The target is alkyl hydroperoxide reductase E from Streptomyces.

Target sequence: MAIEVGDEAPDFELKDNHGRTVRLADFRGEKNVVLLFYPFAFTGVCTGELCALRDELPRFENDDTQLLAVSNDSIHTLRVFAEQEGLEYPLLSDFWPHGETSRAYGVFDEDKGCAVRGTFIIDKAGTVRWSVVNGLPDARDLNDYIKALEAL

Starting binder, a 91-residue miniprotein: GLSDEEQFKRLRNRFYFQSEMVSEEIKEVKKYLKKNGKDKKELKELVKEYEKRMKELIKKMEKVEDKNFEEVEELIEELDLIFAEMEKLIQ

Backbone model:
């Protein structure tokens, strides 16, 4: 049931760490989306990945591209996480209904109750153009995202 | 889509998996402190406090009434706080 390259990306409507509503459809015709799923805040692998994106942010969030990170945390937890780690891109809450968006993308682990490490690059038409799904121990490589964005 | 039963099960599964990760982090922090710390008394006491808080949260979770989503959310947020505090110790 995992979303594959060429599929229409499932829509969503989620609150970010500031309580703002973010919809995938908001970016249609305007921006490509890098949509990154991770299990939950404060873990070492998640923090390392999200901070690496922070350190290279203009490559992933600019006039042409929007970075969105999704976890199964409450917006309160995400606000603390963003403040603690200096994250300035939207952190979206897939907490309630728990895992609904993660499940729609096929990256929710029912036994662990959280997302695994899936990244989807979605073009301006809403089509998935690139994806990777790693297990929880395996960090993703942000250079692969850069290459995928350049190929759009 | 999902029933309240399935949503509650997901939240319980998340809590227990996260608590396993917090327990592993506590063990790694203890190893780090033994290997590297010279003035570590306050950090060791703080780690002991985290262990006590985590065990208390697990006991509370075992007693949560079915579909008490508010209580499960509160317990998850308390576990998040322990995790956030421990991340600061090793930064």
């Amino acid at each position: 049931m995992a979303i594959e390259v060429g599929d229409e990306a499932p829509d969503f409507e989620l609150k970010d760490n500031h309580g703002r509503t973010v919809r995938l459809a908001d970016f249609r015709g305007e921006k490509n989306v890098v949509l990154l799923f991770y299990p939950f805040a404060f873990t070492g692998v998640c923090t390392g990945e999200l901070c690496a994106l922070r350190d290279e942010l203009p490559r992933f969030e600019n006039d042409d591209t929007q970075l969105l990170a999704v976890s199964n945390d409450s917006i309160h937890t995400l606000r603390v996480f963003a403040e603690q780690e200096g994250l300035e891109y939207p952190l979206l809450s897939d907490f309630w209904p728990h895992g609904e968006t993660s499940r729609a993308y096929g990256v929710f682990d029912e036994d662990k109750g959280c997302a695994v490490r899936g990244t989807f690059i979605i073009d301006k038409a809403g089509t998935v153009r690139w994806s990777v799904v790693n297990g929880l121990p395996d960090a993703r490589d942000l250079n692969d995202y850069i290459k995928a964005l350049e190929a759009l | 889509g999902l029933s309240d039963e399935e949503q509650f099960k997901r939240l319980r599964n998340r809590f227990y998996f996260q608590s396993e990760m917090v327990s592993e982090e506590i063990k790694e922090v203890k190893k780090y402190l033994k290997k590297n710390g010279k003035d570590k008394k306050e950090l060791k006491e703080l780690v002991k406090e985290y262990e006590k808080r985590m065990k208390e949260l697990i006991k509370k979770m075992e007693k949560v009434e079915d579909k008490n989503f508010e209580e499960v959310e509160e317990l998850i947020e308390e576990l998040d706080l322990i995790f956030a505090e421990m991340e600061k110790l090793i930064q």

All structures here are computed, and every statement about binding is a prediction drawn from a modelled interface rather than a measurement.

The first design puts phenylalanine in place of Arg14, in helix 1 of the binder, and predicted binding is far weaker than for the starting sequence. Arg14 forms a salt bridge with target Asp73, hydrogen-bonds to the backbone of target Asn72 and lies against target Phe40 and Gly113, while its main chain bonds to that of target Lys112. The phenylalanine variant cannot be placed on the target with confidence, so its contacts are unknown. An aromatic ring offers neither a charge nor a hydrogen-bond donor, which probably accounts for the loss. The starting sequence remains the running best.

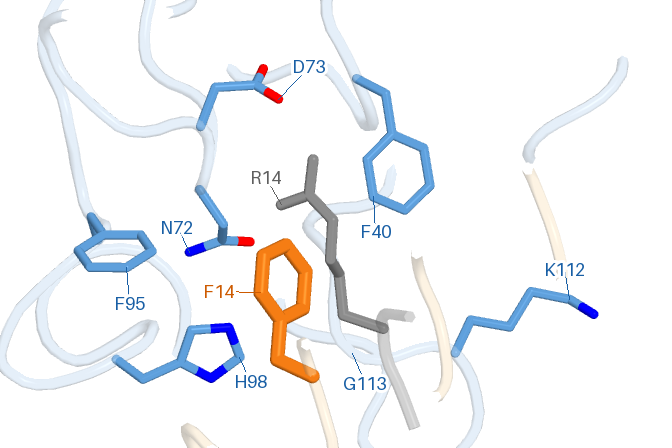
Phenylalanine (orange) in place of binder Arg14 (gray), with target residues in blue, including Phe40, Asn72, Asp73 and Gly113. The close-ups each come from a single predicted structure, whose polar contacts are dashed; the discussion ignores those that don't recur across predictions.

With arginine in place of Gln91, at the binder's C-terminus, the design ranks about the same as the running best. A hydrogen bond to target Glu85 becomes a salt bridge, while binder Glu87 loses contact with target Phe42. A charge pair at a mobile chain end may be worth little, since water competes for both partners. The substitution is not kept.

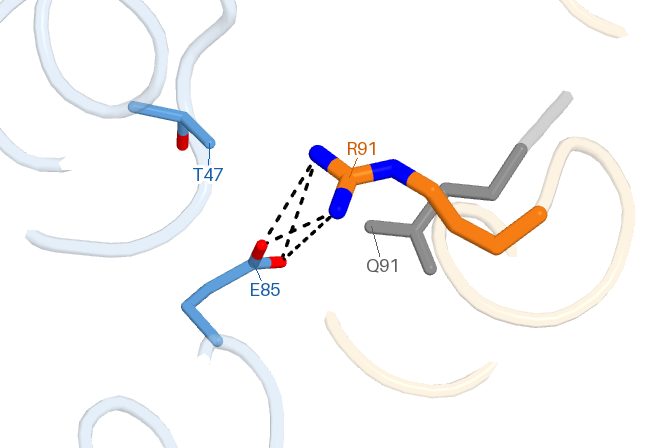
Arginine in place of binder Gln91, with target Thr47 and Glu85.

Alanine in place of Glu77, in binder helix 3, comes out far behind in the prediction. The glutamate accepts a hydrogen bond from target Ser74, which the methyl group of alanine cannot do, and the modelling finds no reliable arrangement for the new complex. This suggests that a polar partner for Ser74 matters, although the cause is uncertain without a trustworthy structure. Glu77 stays.

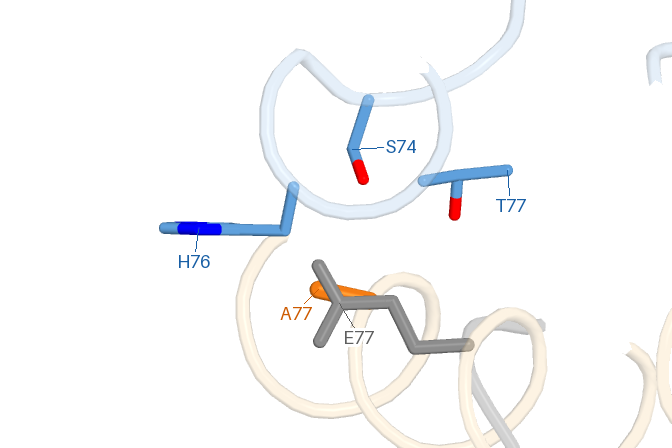
Alanine in place of binder Glu77, with target Ser74, His76 and Thr77.

Glutamine in place of Glu87, later in helix 3, gives stronger predicted binding. Both side chains rest against target Phe42, but glutamine also hydrogen-bonds to that residue's backbone. Its amide can donate a hydrogen bond as well as accept one, and it carries no charge to be buried beside an aromatic ring, so either property could explain the gain. Elsewhere, binder Arg14 comes into contact with target His98, and binder Gln91 loses its bond to target Glu85. This design becomes the running best.

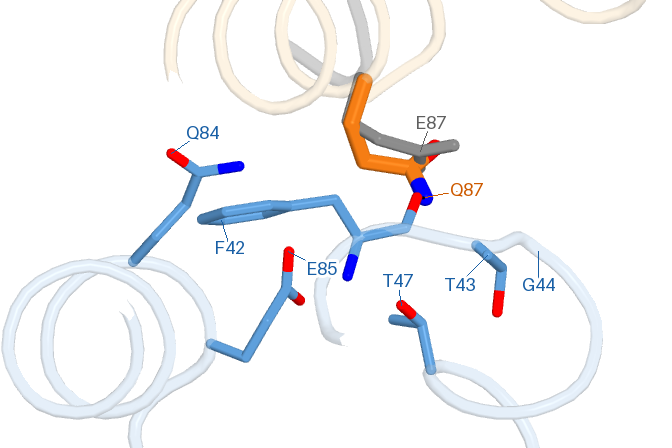
Glutamine in place of binder Glu87, with target residues including Phe42, Thr43, Gln84 and Glu85.

A design with glycine in place of Ala84, also in helix 3, ranks worse than the running best. The alanine sits against target Phe42 and makes a backbone hydrogen bond to target Gln84, whereas glycine only grazes these residues. Binder Glu77 gains contact and a hydrogen bond with target Ser74 in this model, but that does not make up the difference. Removing the methyl group probably leaves a small gap beside the ring, and glycine also tends to destabilize helices. Ala84 is retained.

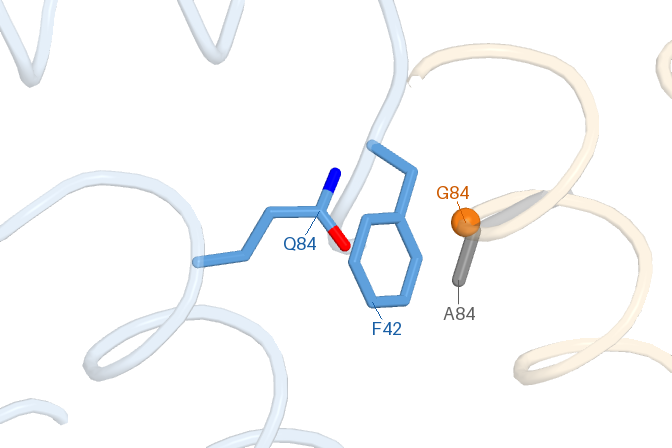
Glycine in place of binder Ala84, with target Phe42 and Gln84.

Leucine in place of Lys88, near the end of helix 3, is expected to make a weaker binder. Either side chain touches target Gln84, and the only other difference is a new contact between binder Leu2 and target Arg103, so the contacts do not explain the decline. A hydrophobic group may simply be less suited than lysine to this polar neighbor. The running best is unchanged.

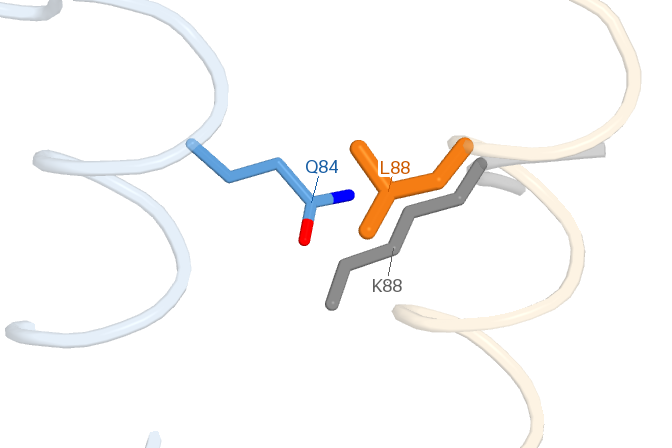
Leucine in place of binder Lys88, with target Gln84.

With arginine in place of Gln18, in helix 1, the design comes out ahead in the prediction. Arginine preserves the contact with target Phe40 and adds a hydrogen bond to the backbone of target Ala41, plausibly because its longer side chain brings a donor within reach of the loop. Binder Arg14, one turn away, also rearranges: it gives up its bonds to the backbone of target Asn72 and Lys112 and its contact with His98, and instead lies against Asn72 and bonds to the Gly113 backbone. Binder Glu77 gains a hydrogen bond to target Ser74, so the benefit may extend beyond the substituted position. Arg18 joins Gln87 in the running best.

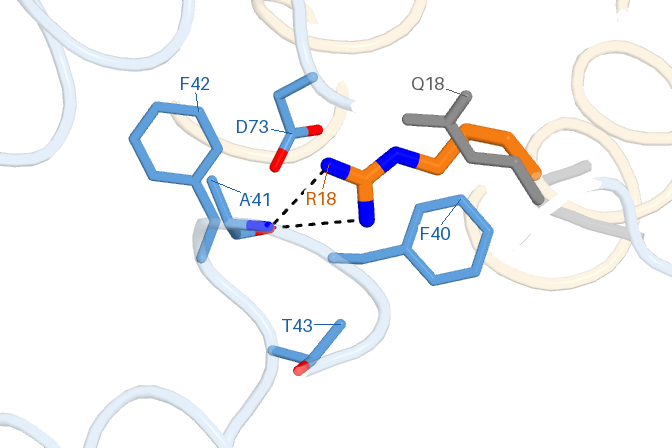
Arginine in place of binder Gln18, with target Phe40, Ala41, Phe42, Thr43 and Asp73.

Phenylalanine in place of Arg14, now in the background of Arg18 and Gln87, again ranks far worse. In the running best, Arg14 bonds to the backbone of target Pro39 and Gly113, touches Phe40, Asn72 and Gly113, and pairs with target Asp73. As before, the variant yields no dependable model of the complex. The nearby Arg18 evidently cannot stand in for these interactions, and Arg14 is kept.

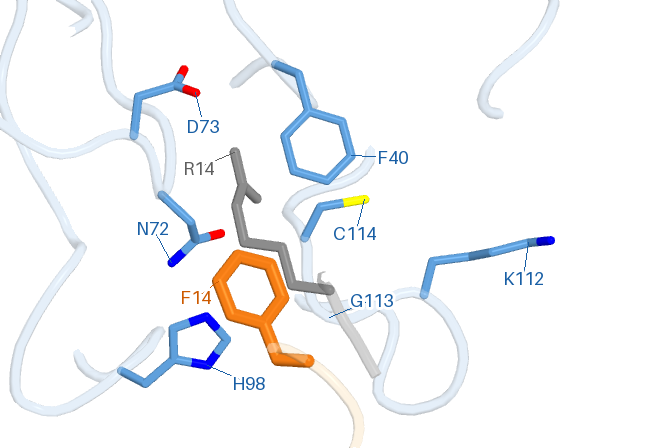
Phenylalanine in place of binder Arg14, with target residues including Phe40, Asn72, Asp73 and Gly113.

Serine in place of Arg10, in helix 1, strengthens predicted binding. The arginine forms a salt bridge with target Glu110 and touches Phe108, but it also presses against target Arg103, which has the same charge. Serine gives up the salt bridge, keeps the Phe108 contact and hydrogen-bonds to target His98, and binder Arg14 regains its contact with that histidine. Relief of the repulsion and a closer fit at His98 together appear to outweigh the lost charge pair. The running best now carries Ser10, Arg18 and Gln87.

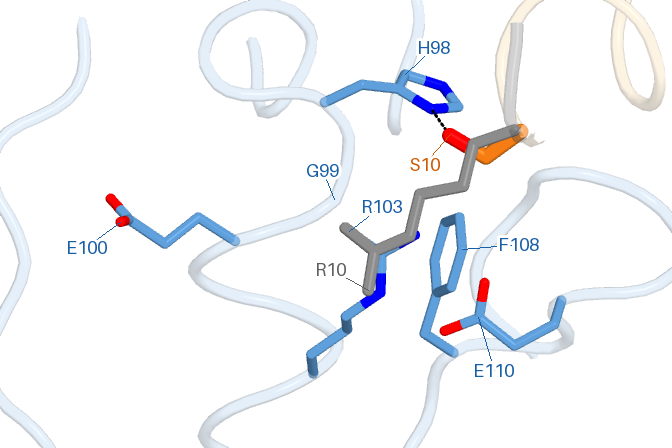
Serine in place of binder Arg10, with target residues including His98, Arg103, Phe108 and Glu110.

When asparagine is put in place of Asp80, in helix 3, predicted binding is much weaker. The aspartate lies close to the like-charged target Asp73, so a neutral side chain of similar shape might seem preferable, and both residues touch and hydrogen-bond to target Thr77. These local contacts do not account for the result. The surrounding helix does lose contacts, however: binder Ile76 with target Phe95, binder Glu77 with target Ser74, and binder Leu81 with target Val80. The sole gain is between binder Phe17 and target Cys114. The carboxylate may help to seat helix 3, and Asp80 stays.

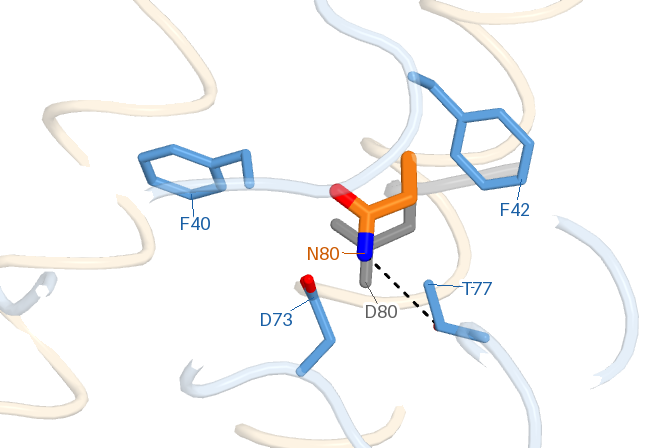
Asparagine in place of binder Asp80, with target Phe40, Phe42, Asp73 and Thr77.

Leucine in place of Arg14 falls far behind the running best in the prediction. It still touches target His98 and Gly113, but the salt bridge to Asp73, the bonds to the Pro39 and Gly113 backbone, and the contacts with Phe40 and Asn72 all disappear. New contacts from binder Phe17 to target Cys114 and from binder Met21 to target Thr43 do not compensate. Together with the phenylalanine results, this implies that the site needs the charge and hydrogen-bond donors of arginine, and that hydrophobic bulk is not enough. The substitution is discarded.

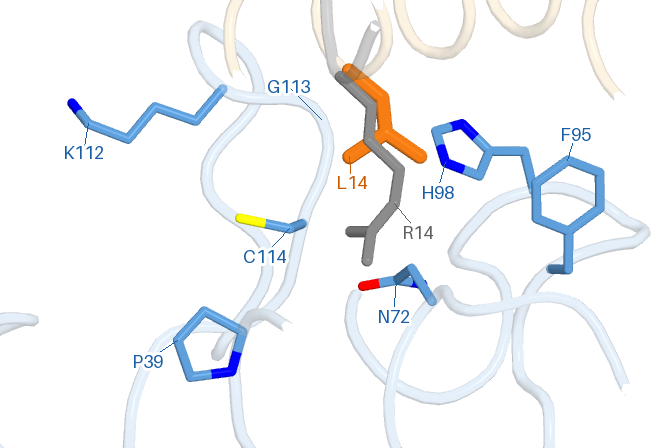
Leucine in place of binder Arg14, with target residues including Pro39, Asn72, His98 and Gly113.

Tyrosine in place of Met61, in binder helix 2, leaves predicted binding essentially unchanged. Neither side chain has a lasting contact with the target, which fits the neutral result. Binder Leu11 gains a backbone hydrogen bond to target His98, and binder Arg14 loses its bond to target Pro39, with no evident net effect. Met61 is retained.

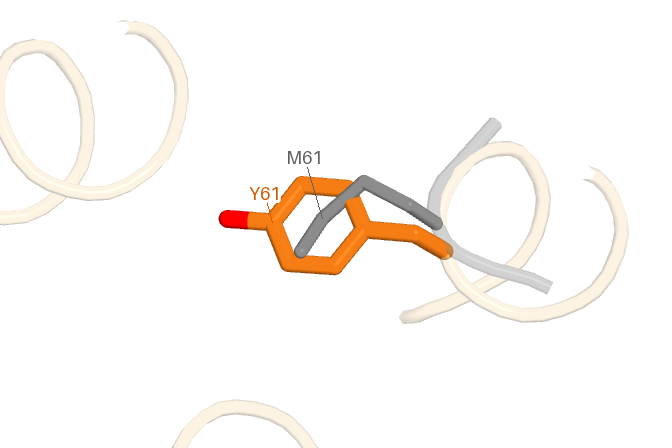
Tyrosine in place of binder Met61, with no target residue near enough to be drawn.

A design with isoleucine in place of Leu11, in helix 1, ranks level with the running best. Leucine nestles against target Phe95, Trp96 and His98, while its isomer reaches Trp96 and His98 but not Phe95. This aromatic patch seems to tolerate a small change in the shape of a hydrophobic partner. Leu11 remains.

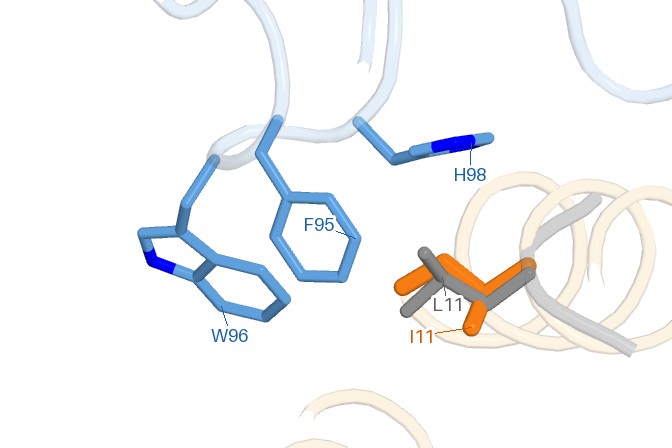
Isoleucine in place of binder Leu11, with target Phe95, Trp96 and His98.

With asparagine in place of Ser10, the design is expected to be a weaker binder. Asparagine still touches target Phe108, but its hydrogen bond goes to target Glu110 instead of His98, and binder Arg14 loses contact with His98 as well. Both arginine and asparagine engage Glu110 and both rank below serine, which suggests that a small side chain bonding to His98 is the better fit here. Ser10 is kept.

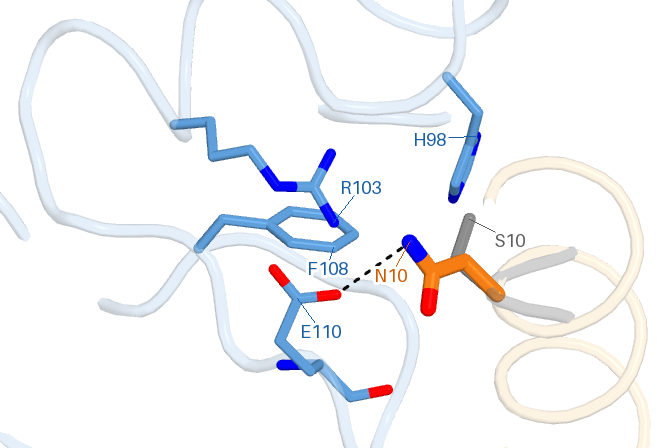
Asparagine in place of binder Ser10, with target His98, Arg103, Phe108 and Glu110.

Methionine in place of Leu2, in the binder's N-terminal loop, makes no appreciable difference to the prediction. Both residues lie against target Arg103, and binder Arg14 adds a close contact with its salt-bridge partner, target Asp73. The two hydrophobic side chains appear interchangeable at this peripheral site, and the running best keeps Leu2.

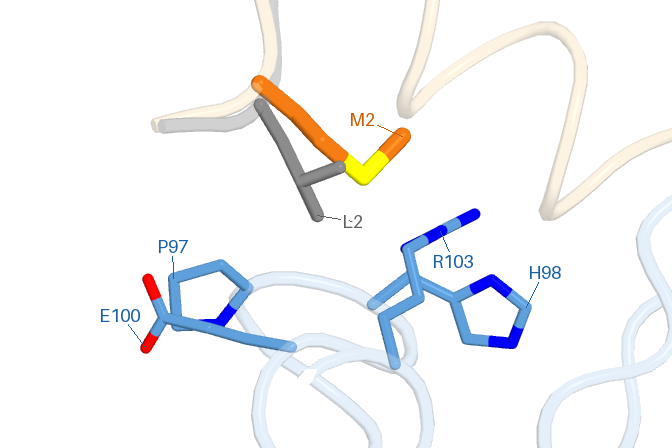
Methionine in place of binder Leu2, with target Pro97, His98, Glu100 and Arg103.

Threonine in place of Glu77 ranks about as well as the running best. Its hydroxyl preserves the hydrogen bond to target Ser74, although the shorter side chain loses the glutamate's close packing with Ser74 and His76. Binder Glu73 now touches target His76, and binder Arg14 sits closer against target Asp73. Set beside the large loss with alanine in an earlier background, this suggests that hydrogen bonding matters more than negative charge at this position. The substitution is not adopted.

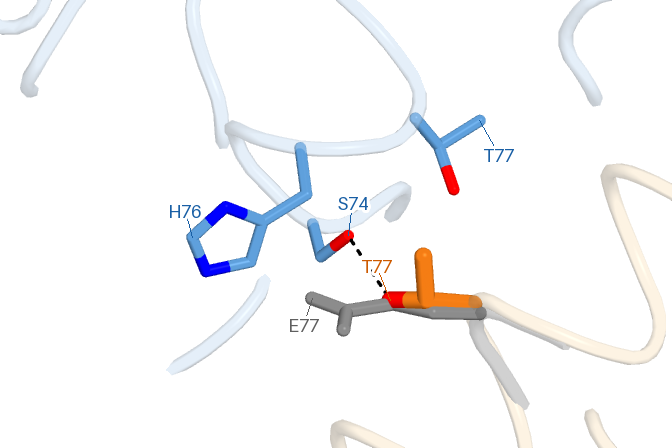
Threonine in place of binder Glu77, with target Ser74, His76 and Thr77.

The best design overall has serine in place of Arg10, arginine in place of Gln18 and glutamine in place of Glu87. It ranks far better than the starting sequence, and its interface is predicted with confidence. Gln87 shows no steady target contact in this model, so the lasting importance of its bond to Phe42 is uncertain.

Final sequence: GLSDEEQFKSLRNRFYFRSEMVSEEIKEVKKYLKKNGKDKKELKELVKEYEKRMKELIKKMEKVEDKNFEEVEELIEELDLIFAEMQKLIQ

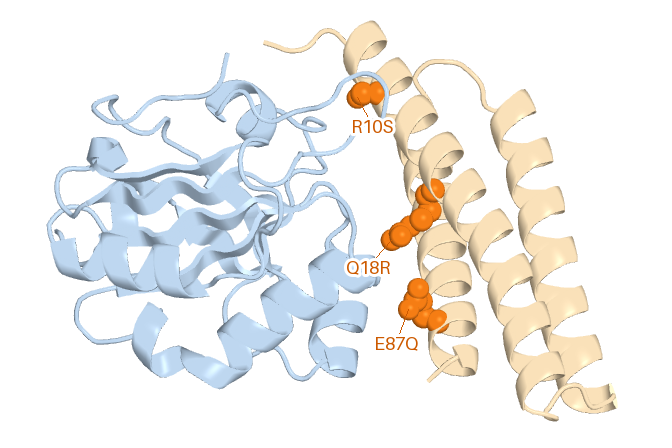
The whole final complex, with the target in pale blue, the binder in pale orange and the side chains that differ from the start as orange spheres.

Against this target, the predictions favor an interface built from binder helices 1 and 3 and anchored by Arg14, which pairs with target Asp73 and bonds to nearby backbone. On helix 1, they favor arginine at position 18 to reach target Ala41, a small serine at 10 beside target His98, and leucine or isoleucine at 11 against target Trp96 and His98. On helix 3, they favor a hydrogen-bonding side chain at 77 for target Ser74, aspartate at 80 beside target Thr77, alanine at 84 against target Phe42, and glutamine over glutamate at 87. Binder Phe17 and Met21 cover target Phe40, and binder Phe69, Ile76 and Phe83 meet target Trp96, Phe95 and Phe42, respectively, though none of these positions is tested. The predictions most strongly disfavor hydrophobic residues at binder position 14, alanine at 77 and asparagine at 80, and they also count against glycine at 84, leucine at 88, and arginine or asparagine at 10. The substitutions tried at the chain ends and in helix 2 bring no predicted gain.